Side-chain swaps in a minibinder against ribosome-binding factor A

The starting design is a helical minibinder of 94 residues that lays its first and fourth helices against ribosome-binding factor A from the Parcubacteria group. All structures and effects described here are a model's predictions, plausible but untested by experiment.

Target: MSHHQEKLESLIMQLTAEFLERKSPPSQLVTVISCNLSSDSQTVNIGLSIFPESAGAQTLIEIQKLARRLRFELGEKIRSKKIPAVHFTLQTHPLIEEINEKR

Starting design: SIEELIDLFKELLEAWEERDSEKFIEVLKELLEEVKEIAKELNIEDDEFEEKLEEVEDFIKNEGKKGDSSSYKKALRAIFNILLILVKEMKKQQ

Folding the sequences together gives this model.
């Protein structure tokens, strides 16, 4: 992966975190766990941890509805001919994973 | 130790869900001490880690600005990000 692609992933990750901070429900915490830009930069897969875990599936559905708005905001900040289509997936925060495994 | 970190994090989440602001701040202080000890052992040099650590320290100094649930959520988000970086670094040095 090139330095350019790594820098773009970091910027997308930062912008996504800021976006979701503004858009997430007050009772739920959304954390960007991973950001994987495709080699052709046409898609980006963004892994999210959602707490409480019981709200995760529902909140992911709502956040996915915001994918086009996020892409638009990325387009305002990214100097690229191509702005990736955004796809969100649900992931478990590694330390929450440790809590779950202890019991 | 990682075991203490896990236990403190669990206590923090419980305090947050219960809306027990006094306990949240108390546990957060203990958690941050453990984070700093582990980060020192790992010799972490990560700008985002330091930024988020400073955010949590500022929150603690203000005693969580009573009645502002958004500042509590922001502090918890910073902790989630700090712990993500910490665990990734621990795995990298294994």
């Amino acid at each position: 992966m090139s330095h350019h692609q790594e820098k773009l992933e970091s910027l997308i990750m930062q912008l996504t975190a800021e976006f979701l901070e503004r858009k997430s429900p007050p009772s739920q915490l959304v954390t960007v766990i991973s950001c994987n830009l495709s080699s052709d930069s046409q898609t980006v897969n963004i892994g999210l941890s959602i707490f409480p875990e019981s709200a995760g599936a529902q909140t992911l559905i709502e956040i996915q509805k915001l994918a086009r708005r996020l892409r638009f905001e990325l387009g305002e900040k990214i100097r690229s001919k191509k702005i990736p289509a955004v796809h969100f997936t649900l992931q478990t925060h590694p330390l929450i994973e440790e809590i779950n495994e202890k019991r | 130790s990682i075991e203490e970190l896990i236990d403190l994090f669990k206590e923090l989440l419980e305090a947050w869900e219960e809306r027990d602001s006094e306990k949240f701040i108390e546990v957060l202080k203990e958690l941050l001490e453990e984070v700093k000890e582990i980060a020192k052992e790992l010799n972490i040099e990560d700008d985002e880690f330091e930024e988020k650590l400073e955010e949590v320290e500022d929150f603690i100094k203000n005693e969580g600005k009573k009645g502002d649930s958004s500042s509590y959520k922001k502090a918890l988000r910073a902790i989630f990000n700090i712990l993500l970086i910490l665990v990734k670094e621990m795995k990298k040095q294994q």

On binder helix 1, L5, I6, F9 and K10 meet a target helix bearing L95, I96 and I99, while L13, W16 and E17 gather around target F51. On helix 4, K73 hydrogen-bonds to the target loop around S24, R77 forms a salt bridge with target E21, and F80 and L84 cover a patch including target L29, T31, I33, H93 and P94. Each step modifies the best design so far, called the incumbent, and is judged against it.

1. I2K and F9Y together are predicted to bind much more weakly, so the starting design stays. On helix 1, K2 gains a salt bridge to target E98, where isoleucine only grazed target L95. Y9 keeps target L95 and I96 but loses I99, as does binder K10. Tyrosine's hydroxyl may suit this greasy patch poorly, although this step alone cannot separate the swaps.

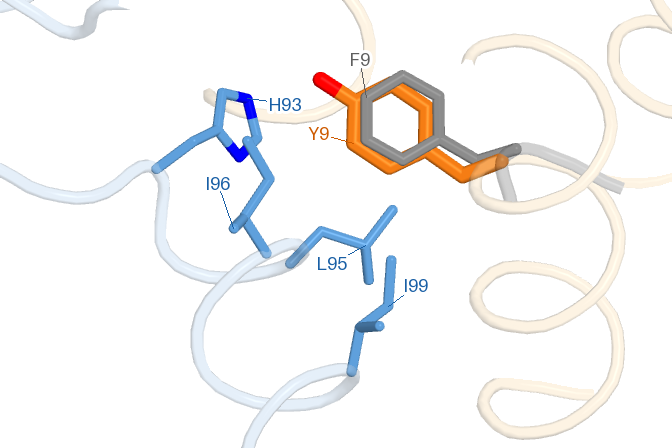
F9Y is shown with the old side chain in gray, the new one in orange, and target H93, L95, I96 and I99 in blue. Here and below, any dashes link polar atoms that lie close in one sampled model; the text counts only contacts that most of the models share.

2. W16F with S70R is computed to be favorable, and both swaps enter the incumbent. S70, on helix 4, had no lasting contact, whereas arginine hydrogen-bonds to the backbone of target E21 and S24, pairs with E21's charge and rests against P26. On helix 1, F16 keeps target F51 and adds S27. Arginine's new bonds are an appealing explanation, but the binder also shifts, and either swap could contribute.

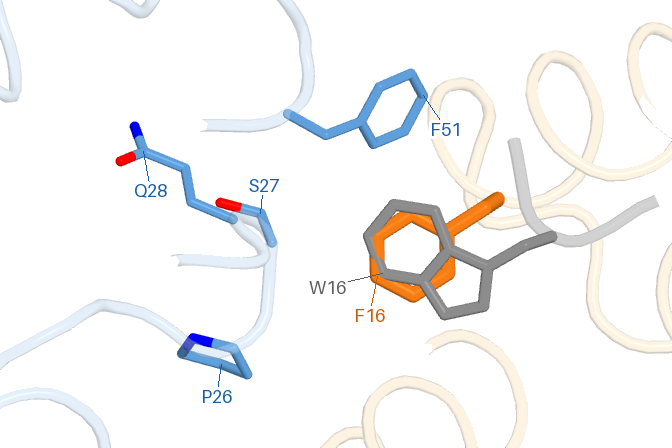
W16F appears beside target P26, S27, Q28 and F51.

3. With V87Y, the design is predicted to bind more tightly and becomes the incumbent. Valine, late in helix 4, leaned on target E98. Tyrosine hydrogen-bonds to that glutamate and spreads across target H93, P94 and L95. As the binder repositions, its I6 regains target L95 and E98. A broad ring with a polar tip plausibly suits a site where nonpolar surface borders a charge.

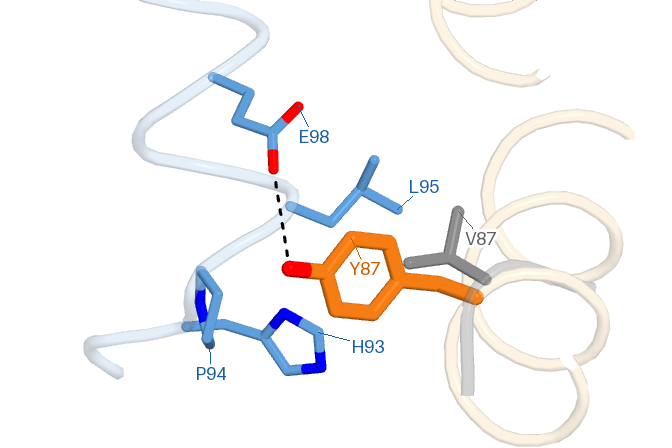
V87Y is shown near target H93, P94, L95 and E98, with the old binder overlaid on the new pose.

4. K10V and R19V leave predicted binding about the same, and neither is kept. On helix 1, V10 still touches target I99 and adds R103, but lacks lysine's hydrogen bond to the backbone of target E101. Binder loop residue 19 loses only a glancing contact with target P26. Elsewhere, binder D7 gains a salt bridge to target K102 while binder Y87 loses its hydrogen bond, so gains and losses may cancel.

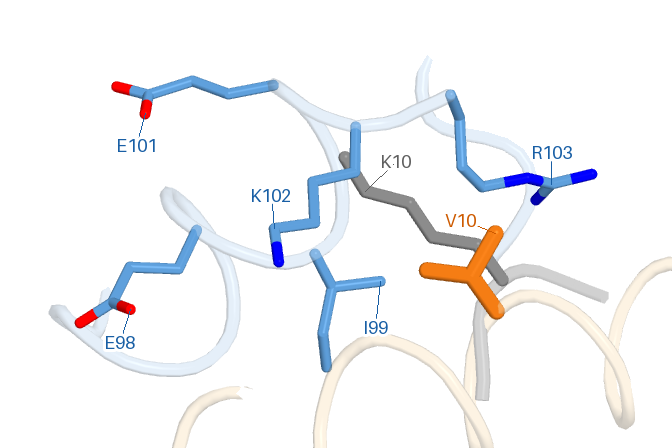
K10V is drawn with target E98, I99, E101, K102 and R103.

5. F80S is computed to be favorable and is carried forward. In the middle of helix 4, phenylalanine pressed against target T31, S49, F51, I96 and I99. Serine instead touches target L29 and hydrogen-bonds to T31 and H93, with its backbone also bonding to H93. The binder resettles, bringing its F9 onto target L95 and its L13 onto target I96. A small polar residue probably satisfies the polar groups here while letting its neighbors seat better. Even a well-packed ring can be worth replacing.

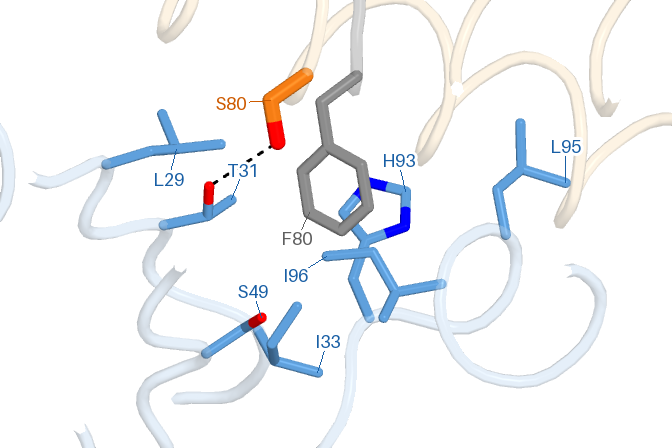
F80S sits among target L29, T31, I33, S49, H93, L95 and I96.

6. F9Y, now alone, is predicted to bind more weakly, and the incumbent keeps phenylalanine. Either ring contacts target L95 and I96, so the partners at this position do not explain the result. One possibility is that the hydroxyl gives up water without finding a hydrogen bond in return. Contacts also rearrange farther away, with binder S80 leaving target L29.

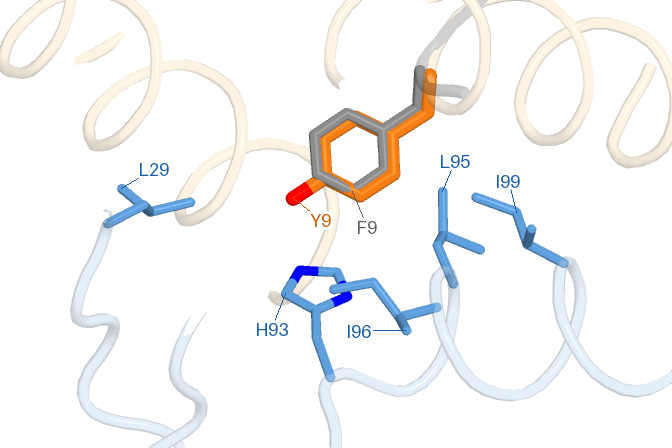
F9Y is seen against target L29, H93, L95, I96 and I99.

7. Pairing I2K with K74R is computed to be neutral, leaving the incumbent in place. K2 again forms a salt bridge with target E98, and position 74 on helix 4 touches target E21 with either side chain. Salt bridges at an interface's edge often earn little because water already stabilizes both charges, which may be the case here.

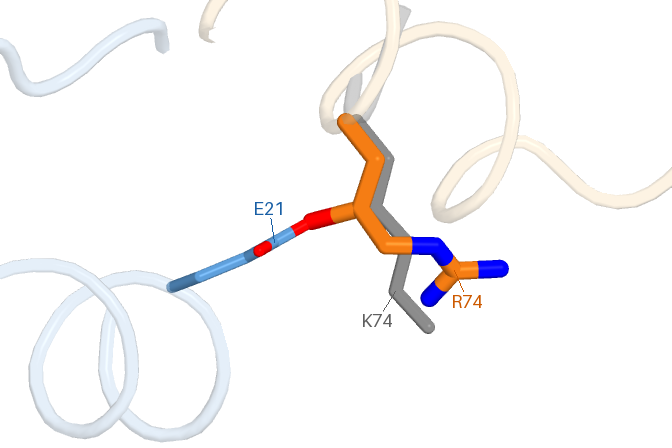
K74R is shown next to target E21.

8. I2L makes no appreciable difference to predicted binding and is set aside. Isoleucine brushed target L95, and leucine only brushes target L95 and E98. This end of helix 1 seems too peripheral for a change in branching to matter.

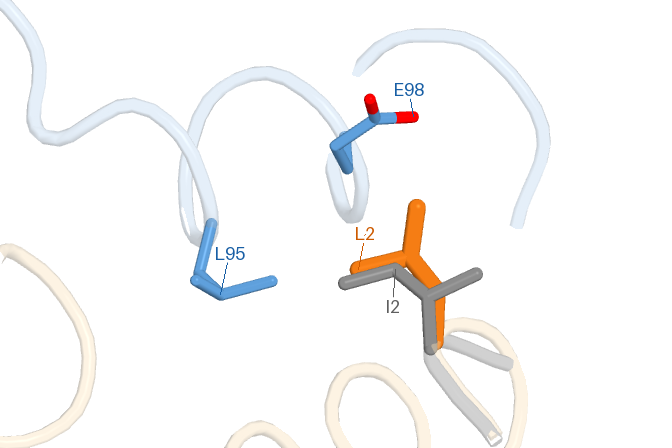
I2L appears with target L95 and E98.

9. The L13N design is predicted to bind far more weakly and is dropped. Leucine on helix 1 spanned target F51 and I96, while asparagine reaches only F51. Along the same helix, F9 loses target L95 and K10 loses target I99, although I2 and E3 pick up contacts. A polar amide is probably a poor substitute for leucine between hydrophobic side chains, and the disturbance appears to spread along the helix.

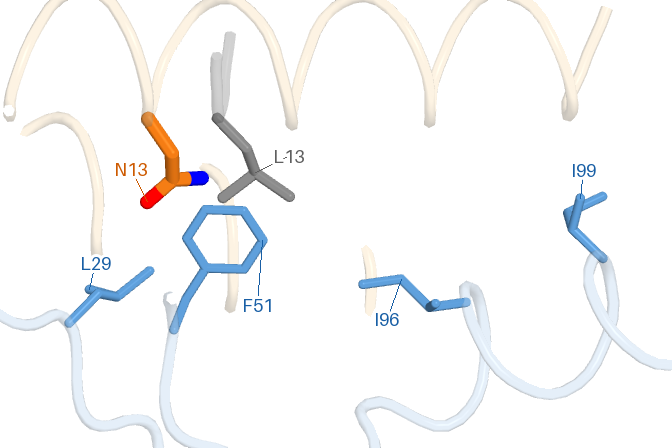
L13N is drawn among target L29, F51, I96 and I99.

10. On its own, K74R is computed to change little, so lysine stays. Both long, positive side chains lie against target E21. A salt bridge appears between binder E3 and target K102, without evident benefit.

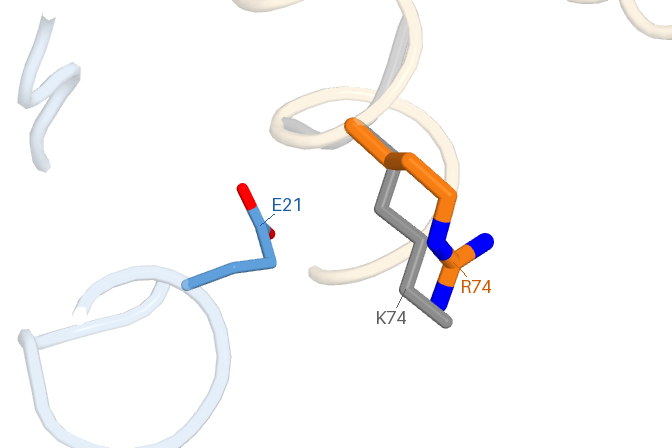
Target E21 is shown alongside the K74R swap.

11. R70I combined with L76V is computed to be strongly unfavorable, and the incumbent stands. Both sit on helix 4. Isoleucine's side chain cannot donate arginine's hydrogen bonds to the backbone of target E21 and S24, and it also loses P26. Nearby, binder K73 stops packing against target E21 and P25. Since V76 still touches target L29, position 70 is the likelier cause, though the pair leaves that unproven.

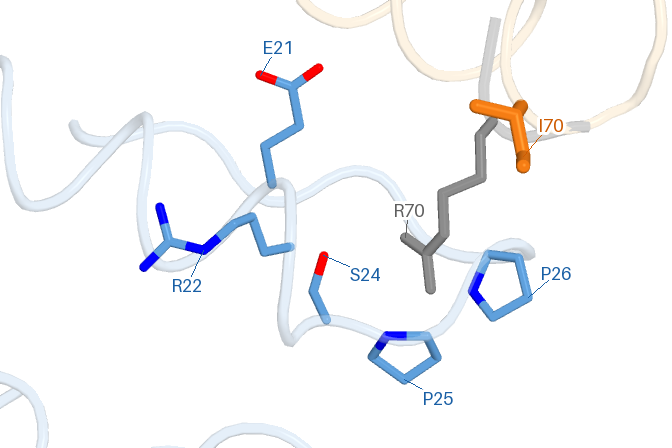
R70I is shown by target E21, R22, S24, P25 and P26.

12. L76A is predicted to bind about as tightly as the incumbent and is not adopted. Even alanine reaches target L29, which gains a contact from binder F16 while losing binder R77. Bulk at 76 thus seems dispensable, adding to the suspicion that R70I drove the previous result.

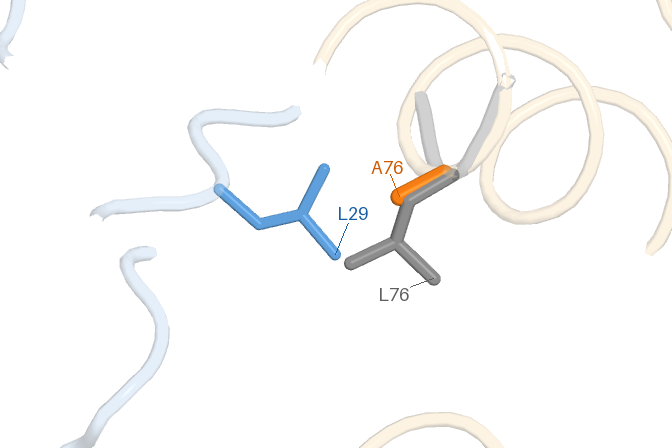
L76A is seen beside target L29.

13. For I2K plus K52N, the computed effect is negligible, and neither swap is retained. K2 makes its familiar salt bridge to target E98. Position 52, on helix 3, has no persistent contact with the target as either lysine or asparagine.

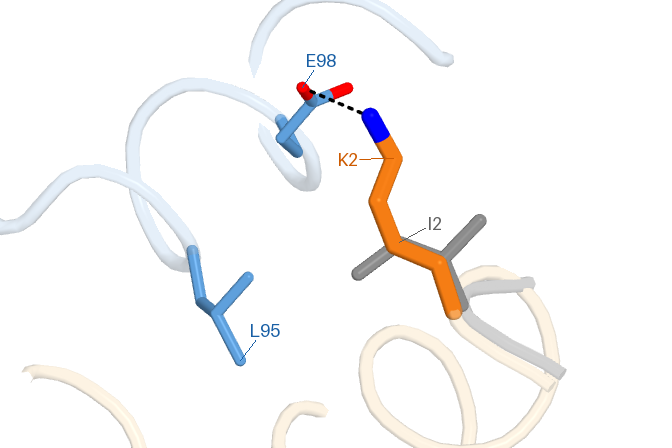
I2K is drawn with target L95 and E98.

14. With L84D, the binder is predicted to bind much more weakly, so leucine remains. That leucine on helix 4 covered target I33 and P94. Aspartate leaves both and merely skims target H93 and L95, while binder I6, F9 and K10 also lose packing. New polar contacts elsewhere, such as binder D7 with target R103, do not compensate. The likely problem is placing a charge against a nonpolar surface.

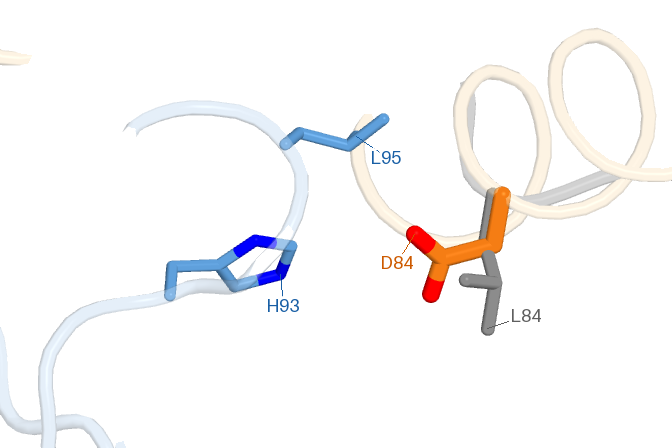
L84D appears near target H93 and L95, with the old binder superimposed on the new pose.

15. S80H is computed to be highly unfavorable and is discarded. Histidine keeps a hydrogen bond to target T31 and packs against T31, F51 and H93, but serine's hydrogen bonds to H93 vanish. Helix 1 contacts also change, with binder F9 leaving target L95. Taken with the earlier phenylalanine, this suggests that polarity is not enough and that small size matters here.

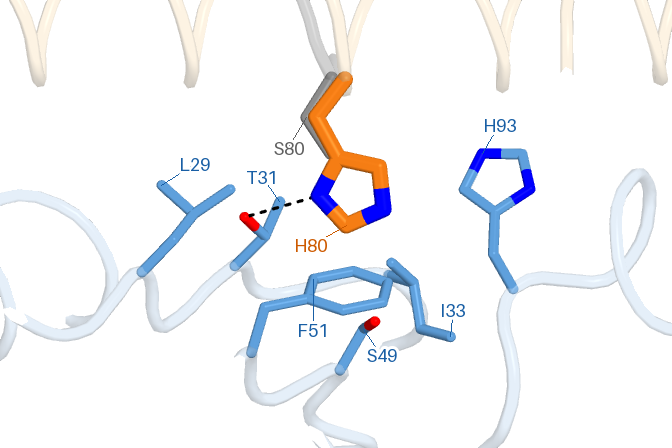
S80H sits among target L29, T31, I33, S49, F51 and H93.

16. The R70K variant is predicted to bind more weakly, and arginine is retained. Lysine preserves the charge but only grazes target E21, giving up the backbone hydrogen bonds to E21 and S24 and the contact with P26. Arginine's longer reach and its flat, hydrogen-donating end probably supply what charge alone cannot.

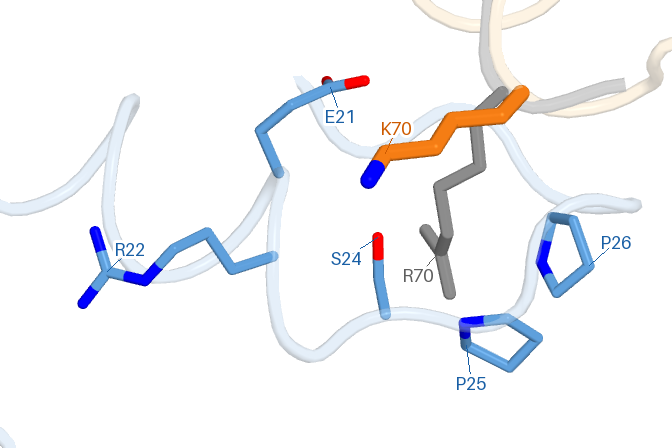
R70K is shown with target E21, R22, S24, P25 and P26.

The best design overall is the incumbent from step 5, carrying W16F, S70R, F80S and V87Y. It is predicted to bind much more tightly than the start, and its interface is modelled with confidence.

Final design: SIEELIDLFKELLEAFEERDSEKFIEVLKELLEEVKEIAKELNIEDDEFEEKLEEVEDFIKNEGKKGDSRSYKKALRAISNILLILYKEMKKQQ

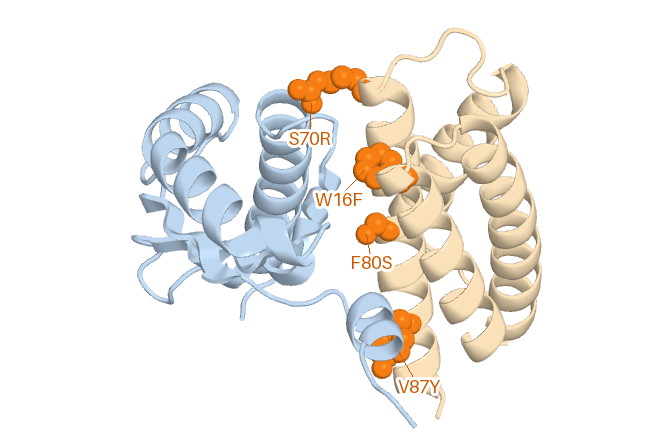
The whole final complex shows the target in pale blue and the binder in pale orange, with side chains that differ from the start as orange spheres.

Against this target, the predictions favor hydrophobic packing combined with well-placed hydrogen bonds. The packing comes from binder F9 on target L95 and I96, binder L13 on target F51 and I96, and binder L84 on target I33 and P94, helped by tyrosine at 87 over target P94 and L95. For hydrogen bonds, they favor a small serine at binder position 80, facing target T31 and H93, and arginine at 70, reaching the backbone of target E21 and S24. Binder K73 and R77 also engage the region around target E21, though neither is varied, and F16 is never tested apart from R70.

The predictions argue against a hydroxyl on the binder's ring at 9, a polar or charged replacement for leucine at 13 or 84, a bulky ring at 80, and giving up arginine at 70, even for lysine. They show little to gain from the swaps tried at binder positions 2, 10, 19, 52 and 74, from alanine at 76, or from extra salt bridges around the rim.